# Side-chain swaps in a nanobody against MiaA

The target is the bacterial tRNA (adenosine(37)-N6)-dimethylallyltransferase MiaA.

Target sequence: MNALVFGIKWERPVLRERITLRLKQRLDQGLIEEVERLHQEGVSWASLHFYGLEYRFIAAHLQGELNKNDMYQKLNSAIHTFAKQQEKWFRRMERKGVDIHWLDGEGDVLDQARSYL

Starting nanobody, numbered sequentially like the target: DVQLVESGGGSVQAGGSLRLSCAASGRTFSISSMAWFRQAPGKEREFVVAISWYGGSTSYADSVKGRFTISVDNAKDTVYLQMNSLKPEDTAVYYCAAKRFYGDTGGGTIYWGLGTQVTVSS

Predicted starting complex, target first:
Amino acid sequence: MNALVFGIKWERPVLRERITLRLKQRLDQGLIEEVERLHQEGVSWASLHFYGLEYRFIAAHLQGELNKNDMYQKLNSAIHTFAKQQEKWFRRMERKGVDIHWLDGEGDVLDQARSYL
Amino acid sequence: DVQLVESGGGSVQAGGSLRLSCAASGRTFSISSMAWFRQAPGKEREFVVAISWYGGSTSYADSVKGRFTISVDNAKDTVYLQMNSLKPEDTAVYYCAAKRFYGDTGGGTIYWGLGTQVTVSS
Repeated sequence: MNALVFGIKWERPVLRERITLRLKQRLDQGLIEEVERLHQEGVSWASLHFYGLEYRFIAAHLQGELNKNDMYQKLNSAIHTFAKQQEKWFRRMERKGVDIHWLDGEGDVLDQARSYL
Repeated sequence: DVQLVESGGGSVQAGGSLRLSCAASGRTFSISSMAWFRQAPGKEREFVVAISWYGGSTSYADSVKGRFTISVDNAKDTVYLQMNSLKPEDTAVYYCAAKRFYGDTGGGTIYWGLGTQVTVSS
């Protein structure tokens, strides 16, 4: 396979900050209300686990099982875990011989990608 | 794209067991969760069980709790459903589903397998 594969690399503290900021933005944009609406429309609490990475913990909060702070901490942790597992997947591809060109996430990613073409 | 291939369906007598497998291939890095749904003749497709792709958190429909167990093997990109103490009402086509994460709540693509028949006779 001669595909050109790109991975985006962030310094770990920068990545953590971006993930946390994104979660706060989504909460401010009505993420909890979205989950509540889905349940009111007939989506069971159990099935919400499938439909969104974050939905499980929000459903637990809406059911009174987690306070808002604990919900937030579990949401944030789950997103960080997912991001870490994607990096492990790309590392596995490298070990299998796929050449991955790592781009600096803090730079102009598109410009960096063009330099390899 | 993600492709899902189910196996393990068949016919068993009530009280029996079956183990379903769902092998995922393609861009599996983007999967956030996997689930089994089922559809009996003349009924709507219903949720059975879900599992987080990473971390292994599970959620079960009440009708299958204690009888069904889902697991994931990320090294093989495969999800398993162990079905014990099967009842005639478990008869259905079982579909494997994968939800992709796009960084947007509820906006990701759902991929479906073709389904596998489970028949439980009395």

All structures, and every judgment that a swap strengthens, weakens or preserves binding, come from computation rather than measurement.

1. In the T105D/I110N design, the predicted interaction with the target is greatly weakened relative to the reference, the best design so far and here the starting nanobody. Both swaps lie in CDR3, where T105 rests against target L31 and I110 against target F50 and Y51. The variant cannot be placed reliably, so its contacts are unknown. A carboxylate and an amide are plausibly poor partners for these largely nonpolar side chains.

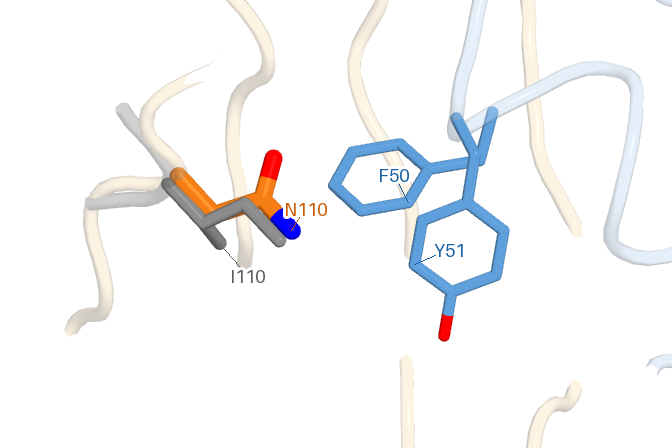
I110N overlaid on the reference pose beside target F50 and Y51, with the old side chain gray, the new one orange and target residues blue. Here and below, any dashes link polar atoms that lie close in one sampled model; some don't hold up in repeat predictions, and the text doesn't count them.

2. With F29V/A50F, the binder likely ranks far below the reference. F29 in CDR1 lies against target W89, and A50 in CDR2 against target F50. No dependable pose emerges. Valine gives up a broad aromatic face, while phenylalanine at binder position 50 may crowd the target ring that alanine accommodates. Either could account for the loss.

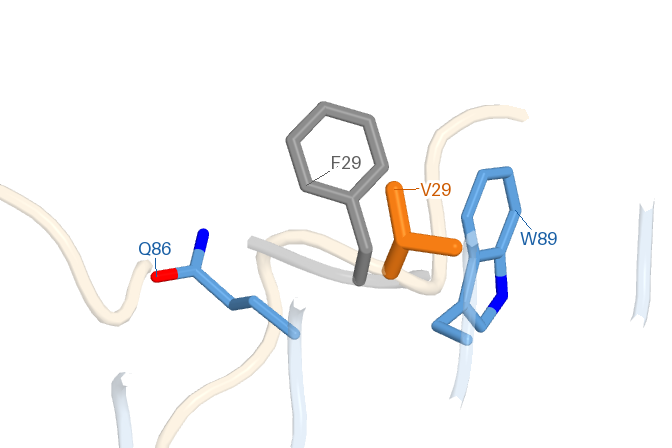
F29V overlaid on the reference pose, with target Q86 and W89.

3. Versus the reference, the Y54N/I110T design is predicted to be the weaker binder. Y54 in CDR2 covers target F82 and Q85, and I110 meets target F50 and Y51. The variant's placement is uncertain, but both swaps trade a large side chain for a smaller, polar one, which would be expected to leave the target's aromatic rings less well covered.

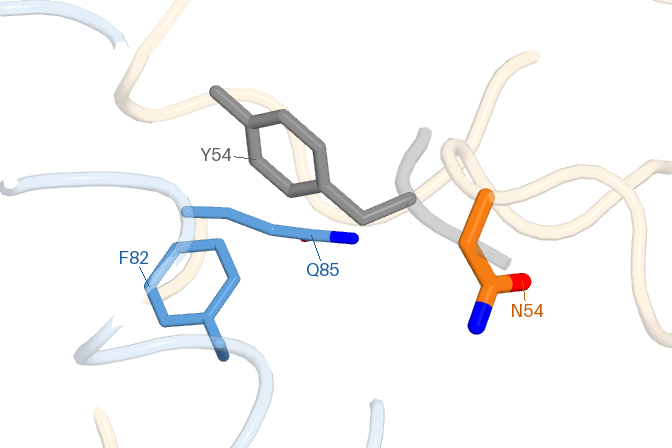
Y54N, with target F82 and Q85.

4. S33N/G106L — predicted call: better. In CDR1, S33 touches target F50 and hydrogen-bonds to its backbone. N33 keeps both interactions, adds hydrogen bonds to the backbone of target H49 and G52, and leans on H49. Its longer amide, both donor and acceptor, appears well matched to this exposed main chain. In CDR3, G106 only grazes target Y51 and Y55, whereas L106 settles against target E34. Binder S59 also moves its hydrogen bond from the backbone of target A46 to H49. Either swap could supply the gain, and both are carried forward in the new reference.

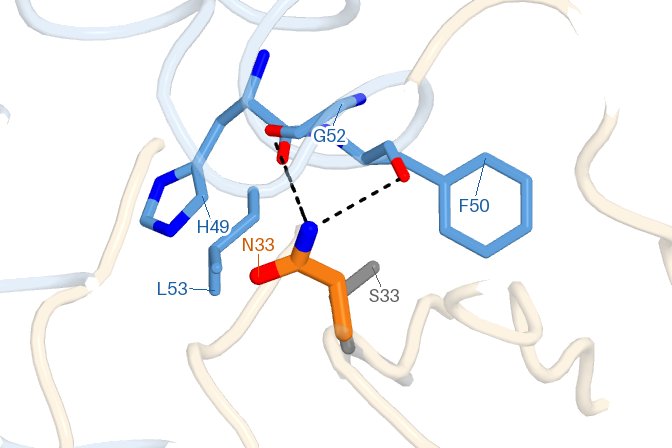
S33N, with target H49, F50, G52 and L53.

5. In the N33I/Y54T design, the modelled interaction is much weaker, and the binder finds no convincing position. Isoleucine has no side-chain donor or acceptor to maintain the bonds from N33 to the target backbone at H49, F50 and G52. Threonine lacks the ring that Y54 lays against target F82 and Q85. The two likely costs cannot be separated.

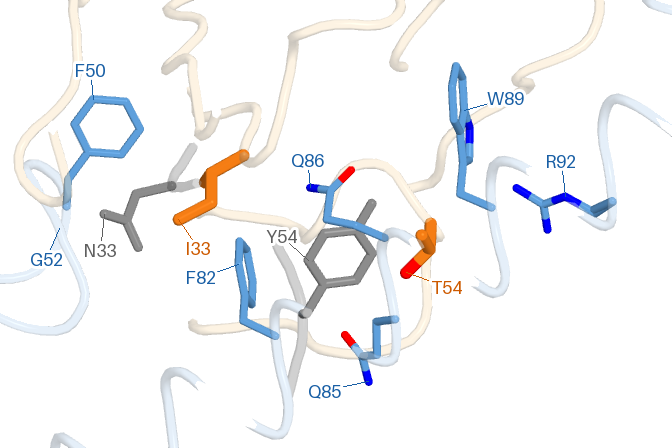
N33I and Y54T, with target F50, G52, F82, Q85 and W89 among the residues drawn.

6. With S57D/T105I, the binder likely ranks alongside the reference. S57 in CDR2 hydrogen-bonds to target R56 and, through its own backbone, to target H49. D57 exchanges these bonds for a salt bridge and close contact with R56. T105, now only skimming target residues that include L31 and L53, becomes an isoleucine touching target I79. Both new pairings are chemically reasonable, but they may merely offset what is given up. Neither swap is kept.

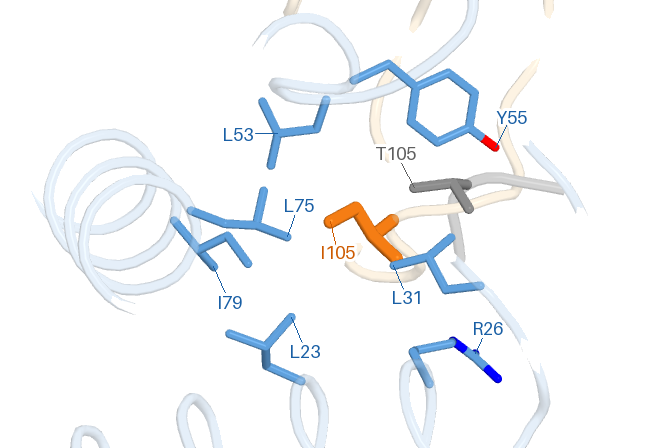
T105I, with target L31, L53, Y55 and I79 among the residues drawn.

7. Against the reference, S59T/A97W is expected to be a far weaker binder. S59 in CDR2 sits against target A46 and H49 and hydrogen-bonds to the latter, while A97 at the base of CDR3 touches target F50. The resulting complex is too uncertain to inspect. Threonine keeps the hydroxyl and adds only a methyl group, so the bulky indole beside target F50 is the more obvious suspect, though it is not tested alone.

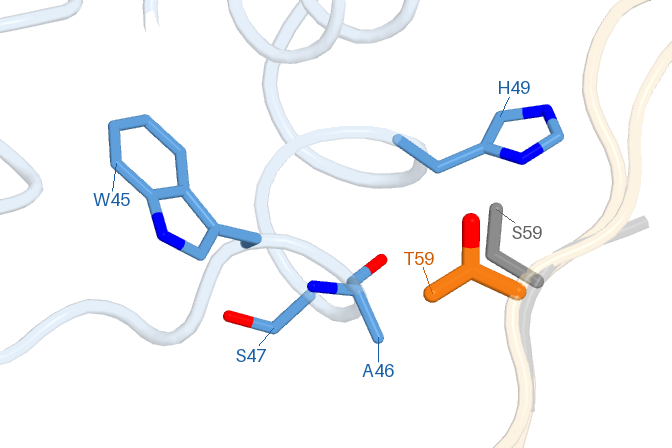
S59T overlaid on the reference pose, with target W45, A46, S47 and H49.

8. A50E/K99L — computed call: much worse. Binder A50 contacts target H49 and F50, and K99 in CDR3 lies along target F50 and Y51. The variant has no well-defined pose. Glutamate may force both bulk and charge against the target's phenyl ring. Leucine is hydrophobic, but its shorter, branched shape may not reproduce the way lysine's flexible chain follows aromatic surfaces.

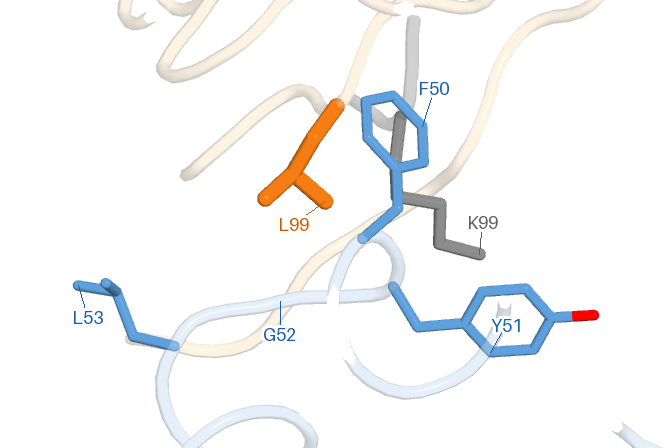
K99L, with target F50, Y51, G52 and L53.

9. In the I51H/A97Y design, the predicted interaction is sharply weakened, and no trustworthy complex results. I51 in CDR2 hardly reaches target H49. This position usually faces a nanobody's core, which histidine could disturb. Tyrosine, like tryptophan in design 7, replaces the methyl group of A97 with a large ring. Together the two designs suggest little spare room beside target F50.

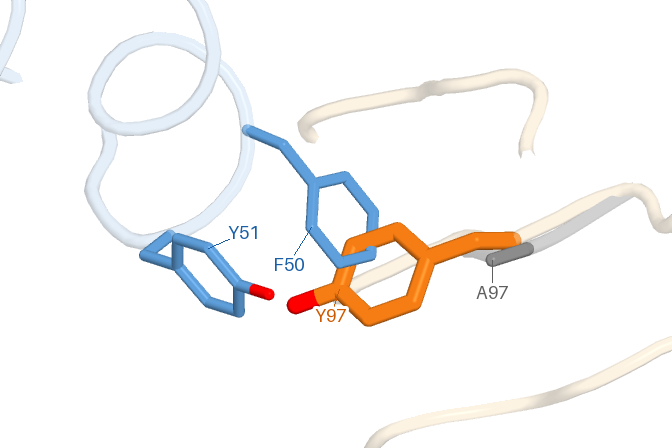
A97Y overlaid on the reference pose, with target F50 and Y51.

10. With A50Q/S57Q, the binder is expected to rank far below the reference. Its position on the target is unresolved. Glutamine at binder position 50 is uncharged but still much larger than the alanine facing target H49 and F50, pointing again to crowding. At position 57, it may be too long to preserve the hydrogen-bond geometry of S57 with target H49 and R56.

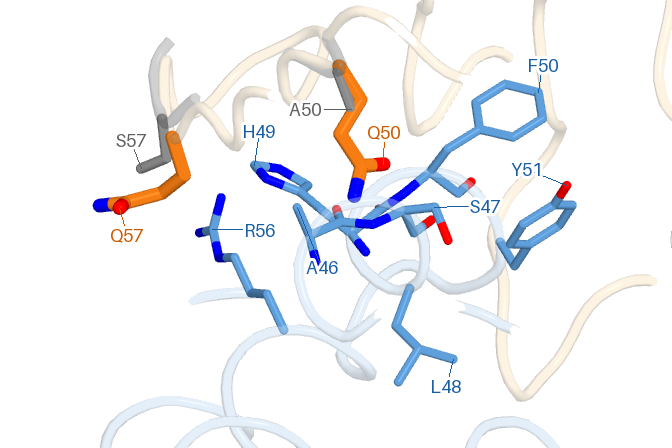
A50Q and S57Q overlaid on the reference pose, with target H49, F50 and R56 among the residues drawn.

11. Compared with the reference, S32N/Y54N is predicted to be the weaker binder. S32 in CDR1 rests on target L53, whereas N32 only brushes target F82. N54 gives up the tyrosine's hold on target F82 and Q85 and finds no lasting replacement. Binder N33 and A50 lose their packing against target H49, and N33 its bond to the backbone of target G52. New hydrogen bonds from binder S57 to target H49 and from S59 to the backbone of target A46 apparently do not compensate. With designs 3 and 5, this suggests that binder position 54 benefits from its ring.

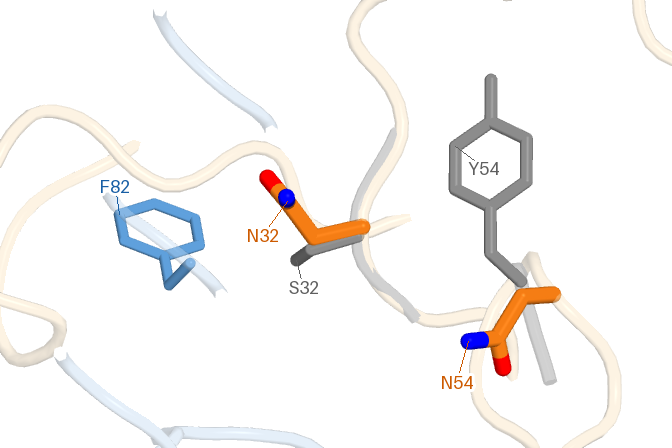
Y54N and S32N near target F82, with the reference binder overlaid on the variant's pose.

12. G103Q/T105W — predicted call: far worse. Both CDR3 residues are only lightly engaged in the reference, G103 near target R22 and T105 near target R26, L31, Y51, L53 and Y55. The variant cannot be positioned with confidence, and such faint contacts do not explain so large a loss. Tryptophan may simply be too big for a site that accepted isoleucine in design 6.

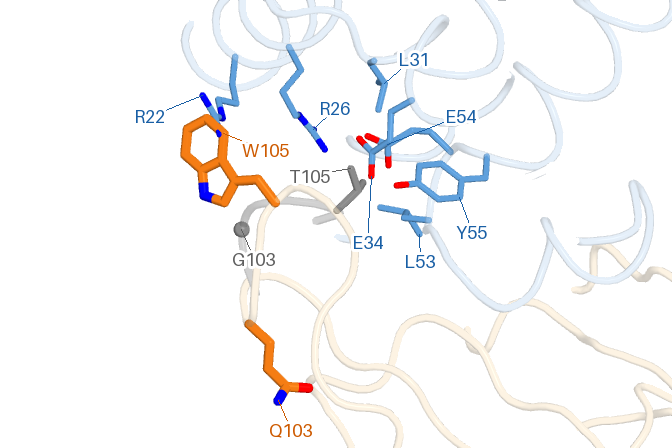
T105W and G103Q overlaid on the reference pose, with target R22, R26, L31, L53 and Y55 among the residues drawn.

13. In the A98L/G103R design, the computed interaction is greatly strengthened. Neither CDR3 swap makes substantial contact: L98, like A98, scarcely meets target F50, and R103 grazes target I8 and F82 where glycine grazed R22. The binder does, however, shift on the target. In CDR1, F29 gains contact with target R92, and I31 with target F82 and Q85. Binder N33 loses its contact with target H49 and its bonds to the backbone of H49 and G52. The benefit may therefore be indirect, perhaps through a change in CDR3 shape that seats the binder better. Both swaps are carried forward in the new reference.

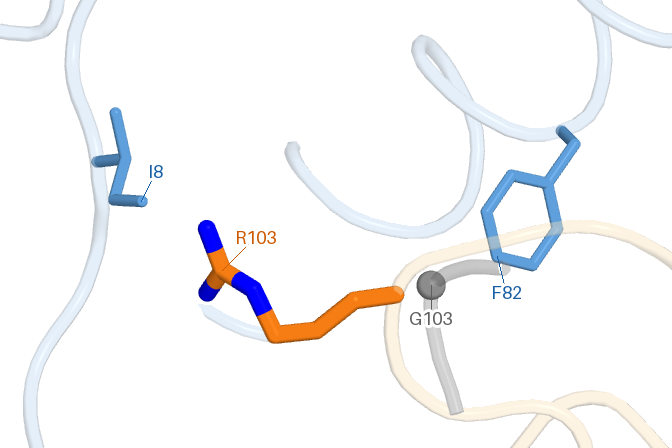
G103R near target I8 and F82, with the earlier binder overlaid on the variant's pose.

14. With S52P/D104E, the binder likely falls far below the reference. S52 in CDR2 hydrogen-bonds to target R56, whereas proline, which has no hydroxyl and constrains the backbone, only skims target H49 and R56. In CDR3, D104 lightly touches target F82, and the longer E104 reaches a salt bridge with target R22. Binder N33 regains its bond to the backbone of target H49, and A97 its contact with target F50. However, binder S57 loses its bond to target H49, F29 leaves target R92, and L106 leaves target G52. The new salt bridge seems insufficient to offset these losses.

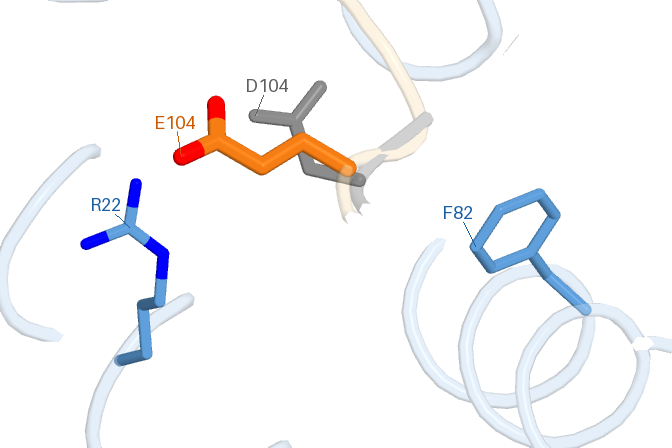
D104E, with target R22 and F82.

15. Versus the reference, I31Q/R103W is modelled as much the weaker binder. Q31 keeps the contacts of I31 with target F82, Q85 and Q86 and adds a hydrogen bond to the backbone of F82. W103 goes from the arginine's glancing contact to lying against target L15, I19, F82 and A83. Binder N33 and A97 recover the same interactions as in design 14. The cost appears elsewhere: binder F29 loses target W89 and R92, and K99 loses its packing against target Y51. Attractive local contacts may thus come at the expense of more valuable ones across the interface.

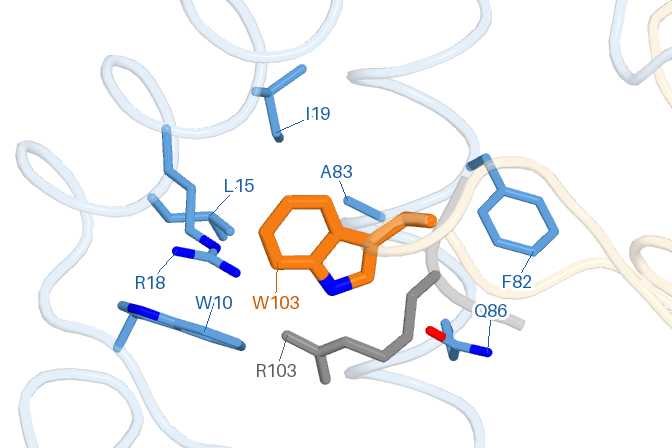
R103W with target L15, I19, F82 and A83 among the residues drawn, and the reference binder overlaid on the variant's pose.

16. A50K/L106Y — modelled call: much worse. In the reference, binder A50 touches target F50, and L106 fits against target G52, E54 and Y55. No reliable pose is obtained. Tyrosine may be too long and rigid for the leucine's site. Lysine joins phenylalanine, glutamate and glutamine as a larger replacement for A50 in a design that fares badly, suggesting a limit on size whatever the charge.

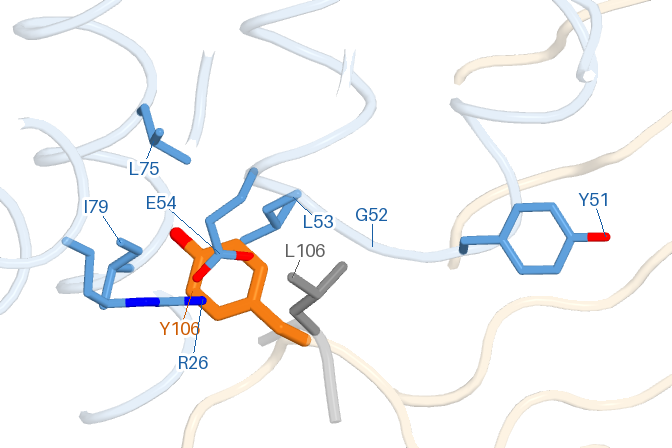
L106Y overlaid on the reference pose, with target Y51, G52, L53 and E54 among the residues drawn.

The best design overall is design 13, which carries S33N/A98L/G103R/G106L. It is predicted to bind far better than the starting nanobody, with a confidently modelled interface.

Final sequence: DVQLVESGGGSVQAGGSLRLSCAASGRTFSISNMAWFRQAPGKEREFVVAISWYGGSTSYADSVKGRFTISVDNAKDTVYLQMNSLKPEDTAVYYCALKRFYRDTLGGTIYWGLGTQVTVSS

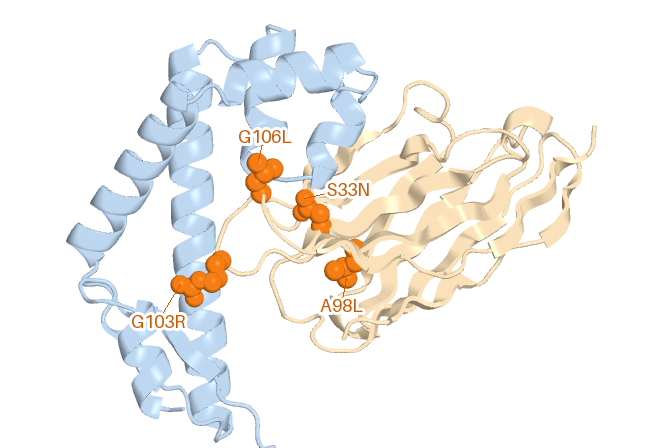
The whole final complex, with the target pale blue, the binder pale orange and the side chains that differ from the start shown as orange spheres.

The predictions favor a binder that closely surrounds target F50, using small A35 and A50, aromatic F37, the aliphatic chains of K99 and I110, and N33, which also hydrogen-bonds to the F50 backbone. Binder K99, F101 and I110 cover neighboring target Y51. Nearby, the predictions favor short polar side chains, with binder S52 bonding to target R56, and S57 and S59 to target H49 and the A46 backbone, respectively.

Along the target helix running from A78 to R92, they favor aromatic and aliphatic cover: binder F29 on W89 and R92, I31 on F82, Q85 and Q86, W53 on T81, F82 and Q85, and Y54 on A78 and T81 as well as target L53 and F57. In CDR3, binder T105 and L106 fit along target G52 to Y55, and L98 with R103 is favored as a pair despite little direct contact.

Because every swap came with a partner, the cautions are inferences. The predictions argue against enlarging binder positions 50 and 97, shrinking Y54 or making I110 polar, and against pursuing a new salt bridge or hydrophobic contact that pulls F29 or K99 away from the target.